The target is sporulation protein YqfC from Cellulosilyticum.

Target sequence: MIKPNKKNKLAKINLREQVAKGLDIPTEVMSNVPVIKLSGNKEISIENFISLVEYTPQKVRLNTRCGLLIIDGVALEAKSMTAERMLIKGTILQVAFAI

Starting nanobody, numbered sequentially along the chain: QVQLVESGGGLVQAGDSLRLSCAASGRTDGTLAAGWFRQALGKEREFVAVILLFIDRTYYTDSVKGRFTISRDNAKNTVYLQMNSLKPEDTAVYYCARAEGVSARRLFSVEGYDYWGQGTQVTVSS

Co-folded model of the target and the binder:
Amino acid sequence: MIKPNKKNKLAKINLREQVAKGLDIPTEVMSNVPVIKLSGNKEISIENFISLVEYTPQKVRLNTRCGLLIIDGVALEAKSMTAERMLIKGTILQVAFAI
Amino acid sequence: QVQLVESGGGLVQAGDSLRLSCAASGRTDGTLAAGWFRQALGKEREFVAVILLFIDRTYYTDSVKGRFTISRDNAKNTVYLQMNSLKPEDTAVYYCARAEGVSARRLFSVEGYDYWGQGTQVTVSS
């Protein structure tokens, strides 16, 4: 959590931190199940993931409430990432959860 | 298994510029974010800047916006902090950090980072 100026100690995201407002999301949103949308086999959008843990042109792995989401593909490239949504383009070959 | 070494600190006058470097060695191909933190005497370590290495997106603490720029050179496994228009309140030990995973919730906190350098002193005199 970034302090905006010296007069403001923003609400703690953890007990010792400052803020970036655009990346903070409410805890209840972070606890929701992932929502995955495919546009054909060329684009995948993932909402409500916890964290990105692996990113290569052949494999993207995301921690989610439902386990580790694994996206296998070719020429995978992240086009955007917010605290709640990630958009990946490329050729998607497989989408799976590993527990 | 990632080692980080900061360099480029020193003593300068207000208004001067400095460029810090953070050279990484070891297995750096698994790190997805690189950041700079600083710690002034008697204060807690605070977030300065971060670059998301996979999407080339940057964020800054408010007090340095417009003056500091984080950048990277992937071929050299090096992340830079260009510090322009330095002020005495920028005086601190600067630490670079890298994270294997990226969580939006912890991006600006020390707990979000797995590897740390030993720090380089920046002193800005009036």

All structures and binding outcomes here are predictions from computed models of the complex, not measurements.

## Variant 1: position 104

Q: The starting binder has no reliably modeled pose, so Ala104 in its CDR3 has no assignable contacts. What does changing Ala104 to Met do?

A: It gives a predicted gain, and this variant becomes the running best. Met104 rests against target Met81, Thr82 and Ala83. Its long, flexible, nonpolar side chain probably supplies an anchor that a methyl group cannot.

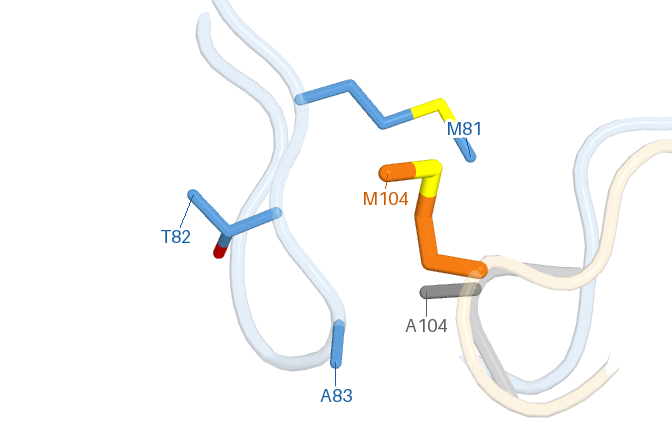
Ala104 to Met beside target Met81, Thr82 and Ala83, with the old side chain gray, the new one orange and target residues blue. The close-ups each come from a single predicted structure, whose polar contacts are dashed; the description keeps to bonds found in a majority of the models.

## Variant 2: position 54

Q: In the binder's CDR2, Phe54 lies against target Leu52, Tyr55, Ala78 and Met81. How does Phe54 to Leu fare?

A: Predicted affinity is far lower, so Phe54 stays. The binder can no longer be placed reliably. Leucine is also hydrophobic, which suggests that this patch needs the size or flat face of the ring.

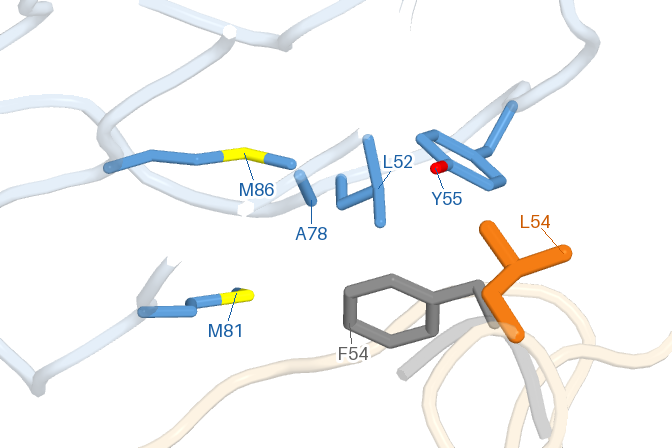
Phe54 to Leu, with target Leu52, Tyr55, Ala78 and Met81.

## Variant 3: position 102

Q: Val102 in CDR3 makes a backbone-to-backbone hydrogen bond with target Leu52 and touches target Met81. What follows from Val102 to Tyr?

A: A large predicted loss follows, and valine is kept. No dependable pose emerges. The bulky ring may not fit where the two backbones approach closely enough to bond.

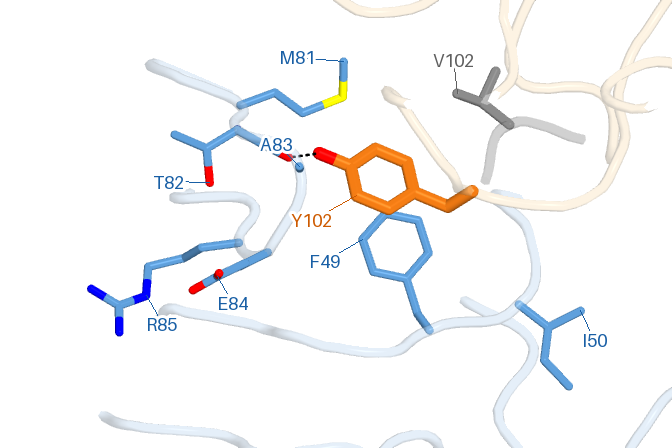
Val102 to Tyr, with target Phe49, Ile50 and Met81 through Arg85.

## Variant 4: position 105

Q: Arg105 in CDR3 leans on target Ala83 and donates a hydrogen bond to its backbone. What is the effect of Arg105 to Lys?

A: The replacement is predicted to be tolerated, with no clear gain, so Arg105 remains. The binder shifts, and Lys105 only grazes target Ser31. Since the Ala83 contacts disappear at little cost, they seem dispensable in this design.

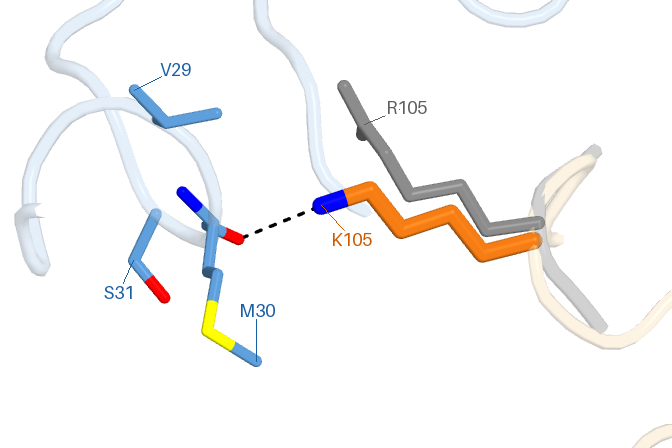
Arg105 to Lys, with target Val29, Met30 and Ser31.

## Variant 5: position 54

Q: The binder's Phe54 ring covers target Leu52, Tyr55, Ala78 and Met81. What happens with Phe54 to Gly?

A: This is computed to be highly unfavorable, and the running best stands. The model finds no convincing arrangement for the pair. Glycine removes the side chain and loosens the backbone, but since leucine also fares badly, the missing ring is the simpler explanation.

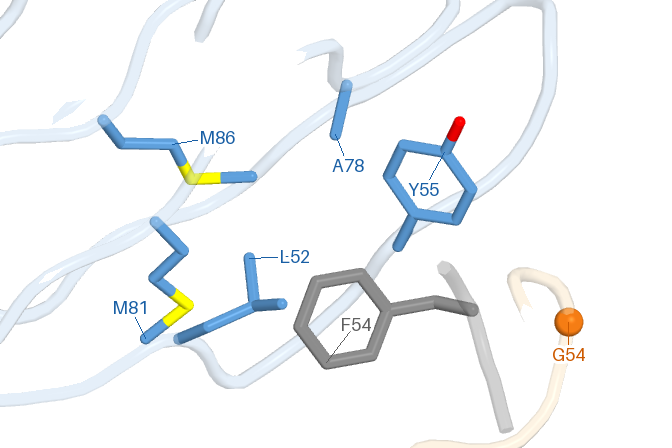
Phe54 to Gly, with target Leu52, Tyr55, Ala78 and Met81.

## Variant 6: position 55

Q: Ile55 in CDR2 sits against target Lys79 and Ser80. Does Ile55 to Leu, an exchange of isomers, matter?

A: Yes: predicted affinity is higher, and Leu55 joins Met104 in the running best. The pose adjusts, and leucine keeps the old partners while adding target Ala78 and Met81. Branching farther from the backbone probably lets it reach the nonpolar patch that binder Phe54 also uses.

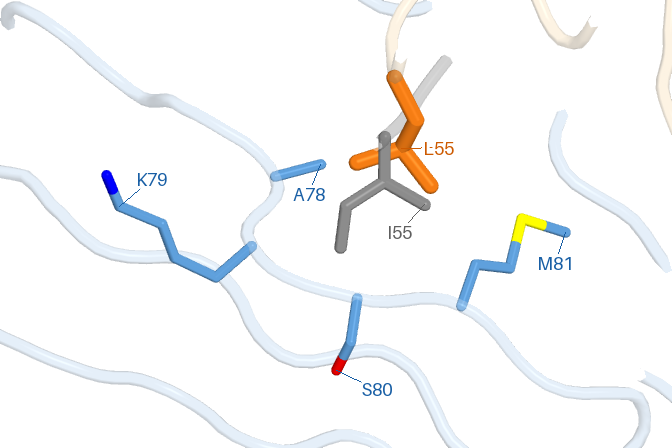
Ile55 to Leu, with target Ala78, Lys79, Ser80 and Met81.

## Variant 7: position 32

Q: Leu32 in CDR1 contacts target Leu52. How does Leu32 to Ile compare with the running best?

A: It is predicted to be severely damaging and is dropped. The binder's placement becomes uncertain. With size and hydrophobicity essentially unchanged, shape is the likely cause: a branch next to the backbone may crowd the loop or spoil its fit on target Leu52.

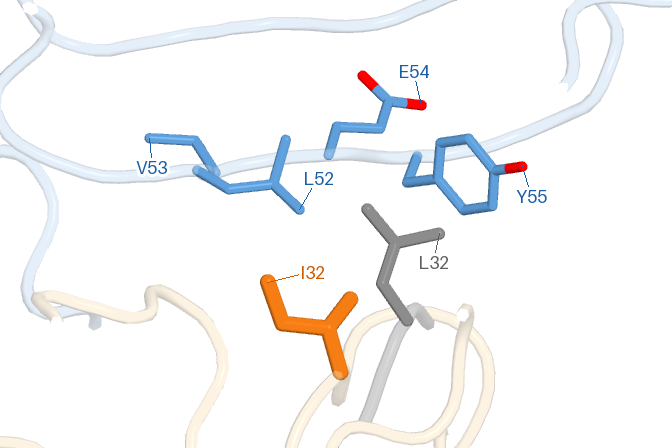
Leu32 to Ile, with target Leu52, Val53, Glu54 and Tyr55.

## Variant 8: position 54

Q: With Leu55 now beside it, binder Phe54 still meets target Leu52, Tyr55, Ala78 and Met81. What does Phe54 to Leu do in this setting?

A: The predicted loss is again large, and Phe54 is retained. As before, no trustworthy pose is found. The broader contact of binder Leu55 apparently cannot make up for the ring.

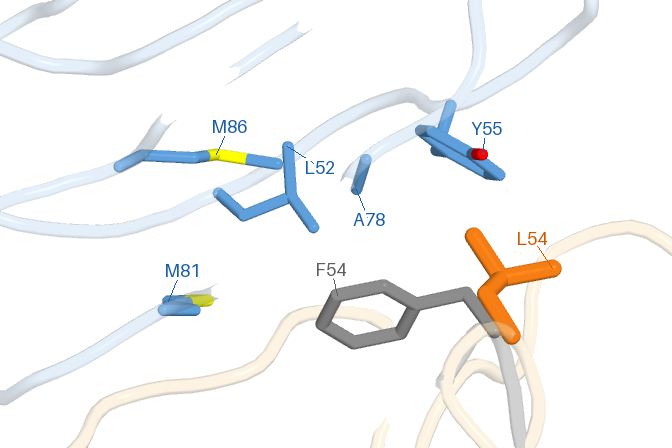
Phe54 to Leu, with target Leu52, Tyr55, Ala78, Met81 and Met86.

## Variant 9: position 103

Q: Ser103 in CDR3 only brushes target Ile50 and Ser51. What comes of Ser103 to Asn?

A: The replacement is predicted to be advantageous and is carried forward. The binder moves, and Asn103 settles against target Ser51. A somewhat longer polar side chain may close a gap beside this small polar residue, though no particular hydrogen bond accounts for the gain.

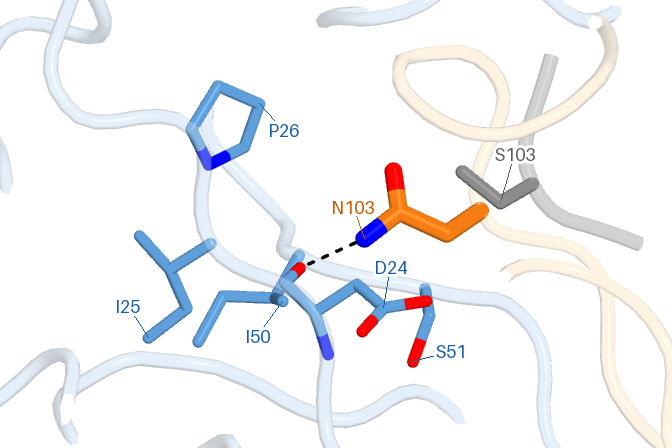
Ser103 to Asn, with target Asp24, Ile25, Pro26, Ile50 and Ser51.

## Variant 10: position 55

Q: Binder Leu55 spans target Ala78, Lys79, Ser80 and Met81. With Asn103 in place, what does the reversal Leu55 to Ile do?

A: Predicted affinity is lower, so leucine stays. In a shifted pose, isoleucine holds target Ala78 and Ser80 but gives up Lys79 and Met81. This supports the idea that leucine's shape follows this strand better.

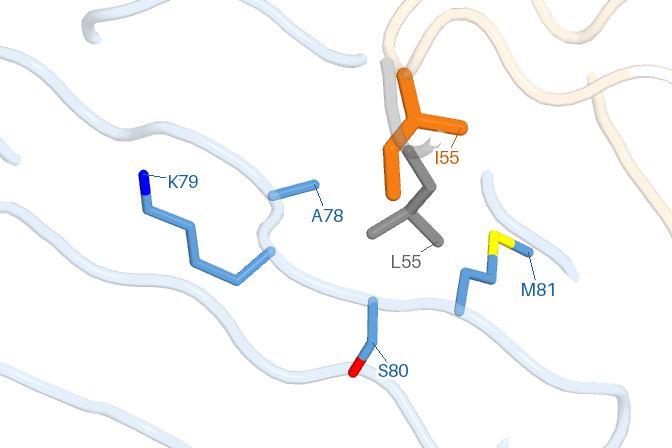
Leu55 to Ile, with target Ala78 through Met81.

## Variant 11: position 111

Q: Glu111 in CDR3 has no consistent contact with the target. What is expected from Glu111 to Ser?

A: Predicted affinity is about the same, and the replacement is not adopted. The pose changes, but serine finds no lasting partner either. The negative charge at this position appears to matter little.

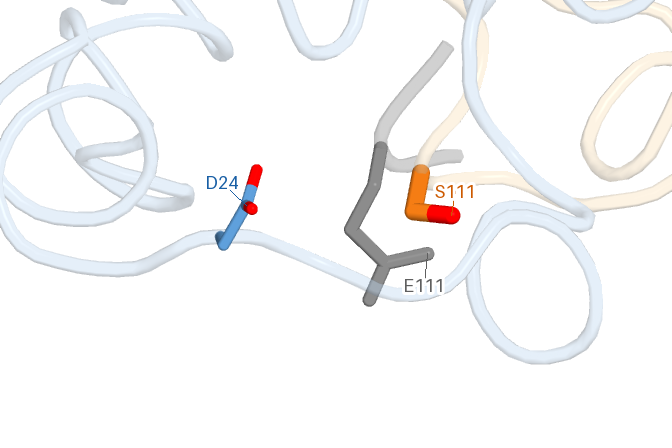
Glu111 to Ser, with target Asp24.

## Variant 12: position 55

Q: The binder's Leu55 lies along the target strand from Ala78 to Met81. How does Leu55 to Lys turn out?

A: It is computed to be strongly unfavorable, leaving Leu55 in place. Lysine only skims target Ala78, Lys79 and Ser80. As the binder moves, its Leu32 loses a contact with target Tyr55, and its Phe54 loses target Ala78. A positive charge is probably ill suited to a largely nonpolar site next to target Lys79.

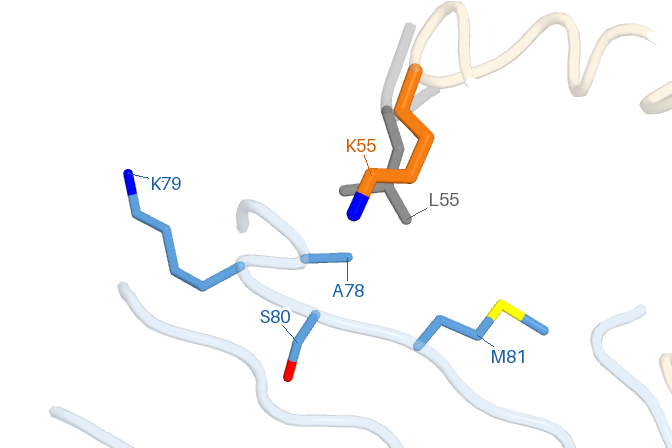
Leu55 to Lys, with target Ala78, Lys79, Ser80 and Met81.

## Variant 13: position 101

Q: Gly101 in CDR3 makes only glancing contact with target Leu52 and Val53. What does Gly101 to Ile bring?

A: It brings a predicted gain, and Ile101 enters the running best. The new side chain presses on target Val53. The pose shifts, parting binder Leu32 from target Tyr55 and binder Val102 from target Met81. Covering the nonpolar Val53, perhaps along with stiffening the loop, seems to outweigh those losses.

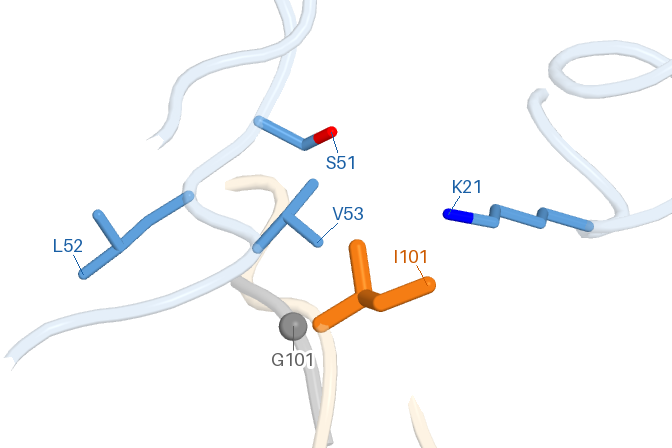
Gly101 to Ile, with target Ser51, Leu52 and Val53.

## Variant 14: position 100

Q: Glu100 in CDR3 lightly touches target Leu52 and Val53. What is the result of Glu100 to Trp?

A: The result is a predicted loss, so Glu100 is kept. The binder repositions, yet tryptophan makes the same faint contacts. These do not explain the loss, although the added bulk may disturb the loop.

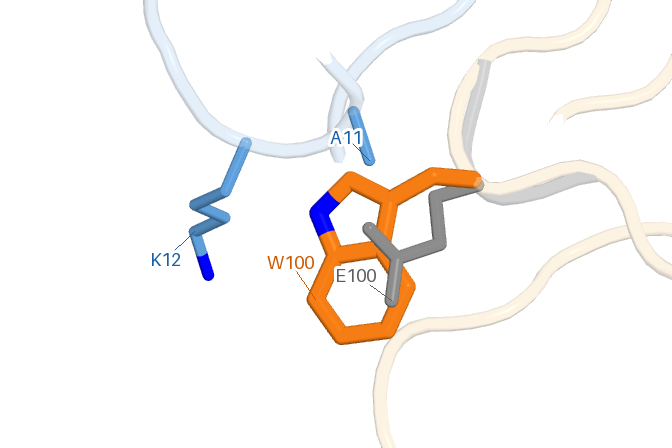
Glu100 to Trp, with target Ala11 and Lys12.

## Variant 15: position 32

Q: In the running best, binder Leu32 rests on target Leu52. What happens with Leu32 to Phe?

A: Predicted affinity is much lower, and leucine remains. The ring touches target Glu54 and Tyr55 as well as Leu52, so the contacts alone do not account for the drop. Together with the isoleucine result, this suggests that the position needs leucine's particular shape.

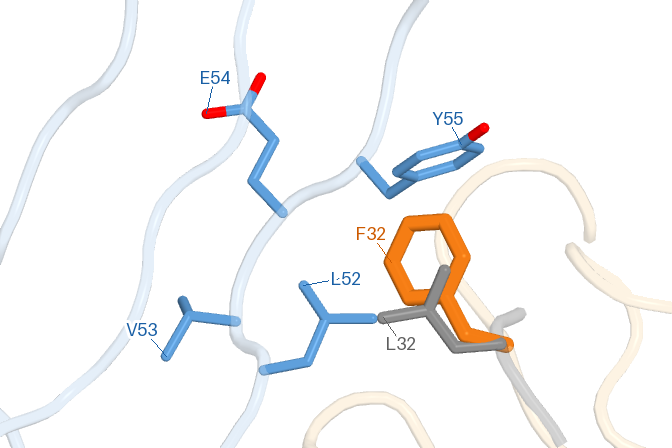
Leu32 to Phe, with target Leu52 through Tyr55.

## Variant 16: position 104

Q: Binder Met104 lies across target Met81, Thr82 and Ala83. How does Met104 to Trp fare?

A: It is predicted to be very damaging and is set aside. Tryptophan keeps target Thr82 and Ala83 but misses Met81, and the altered pose takes binder Arg105 off Ala83. A broad, rigid ring probably cannot follow this surface as methionine does.

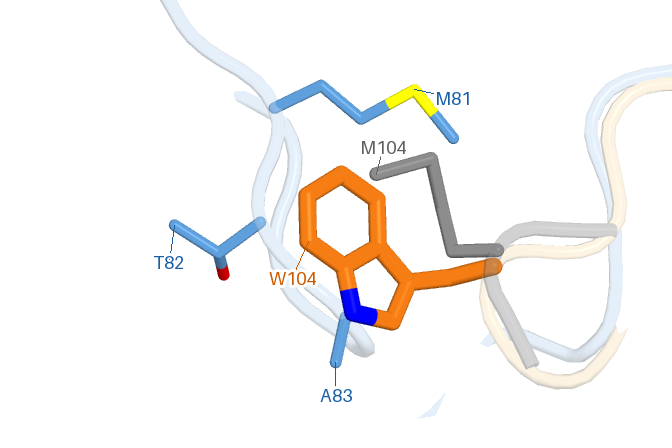
Met104 to Trp, with target Met81, Thr82 and Ala83.

## Variant 17: position 104

Q: Binder Met104 reaches target Met81, Thr82 and Ala83 in a design that now carries Leu55, Ile101 and Asn103. What does the reversal Met104 to Ala do?

A: It causes a large predicted loss, so methionine stays. Alanine reaches only target Ala83. Both the smaller and the larger substitute lose target Met81, which points to that contact as an important part of methionine's contribution.

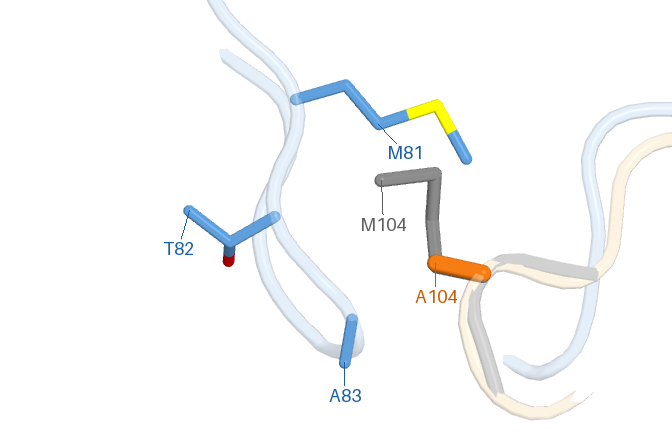
Met104 to Ala, with target Met81 through Ala83.

## Variant 18: position 101

Q: Binder Ile101 sits on target Val53. What is the effect of Ile101 to Val?

A: Predicted affinity is essentially unchanged, and the running best keeps isoleucine. Valine also sits on target Val53, so a shorter branched, nonpolar side chain seems sufficient.

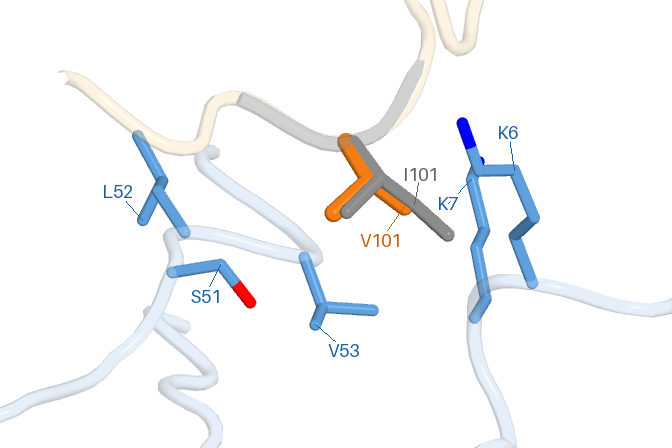
Ile101 to Val, with target Ser51, Leu52 and Val53.

## What the predictions favor

The best design overall combines Ile55 to Leu, Gly101 to Ile, Ser103 to Asn and Ala104 to Met. Its predicted affinity is far higher than that of the start, and its interface is modeled with confidence.

Final sequence: QVQLVESGGGLVQAGDSLRLSCAASGRTDGTLAAGWFRQALGKEREFVAVILLFLDRTYYTDSVKGRFTISRDNAKNTVYLQMNSLKPEDTAVYYCARAEIVNMRRLFSVEGYDYWGQGTQVTVSS

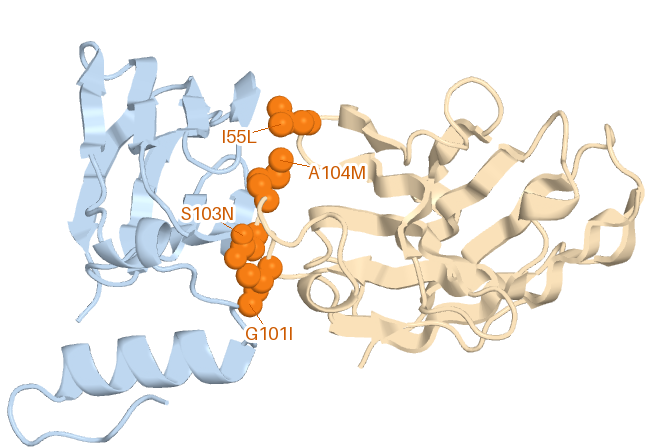
The whole final complex, with the target pale blue, the binder pale orange and side chains that differ from the start as orange spheres.

The predictions favor a binder that covers the target strands around Leu52 and Met81 with closely fitting nonpolar side chains. In CDR2, that means the aromatic Phe54 over target Leu52, Tyr55, Ala78 and Met81, with Leu55 along target Ala78 to Met81. In CDR1, it means Leu32 on target Leu52.

In CDR3, the models favor isoleucine or valine at 101 against target Val53, a compact Val102 whose backbone bonds to target Leu52, and the flexible Met104 across target Met81 to Ala83. Asparagine is preferred to serine at 103, though it is not among the final design's main contacts. Binder Arg105 touches target Ala83 and forms a salt bridge with target Glu84, but the value of that bridge is untested, and lysine is tolerated in an earlier design.

The predictions argue against shrinking the binder's Phe54 or Met104, putting lysine at 55, using isoleucine for leucine at 32 or 55, and introducing large aromatic rings at 32, 100, 102 or 104. On this target, they favor a matching shape over added bulk or hydrophobicity alone.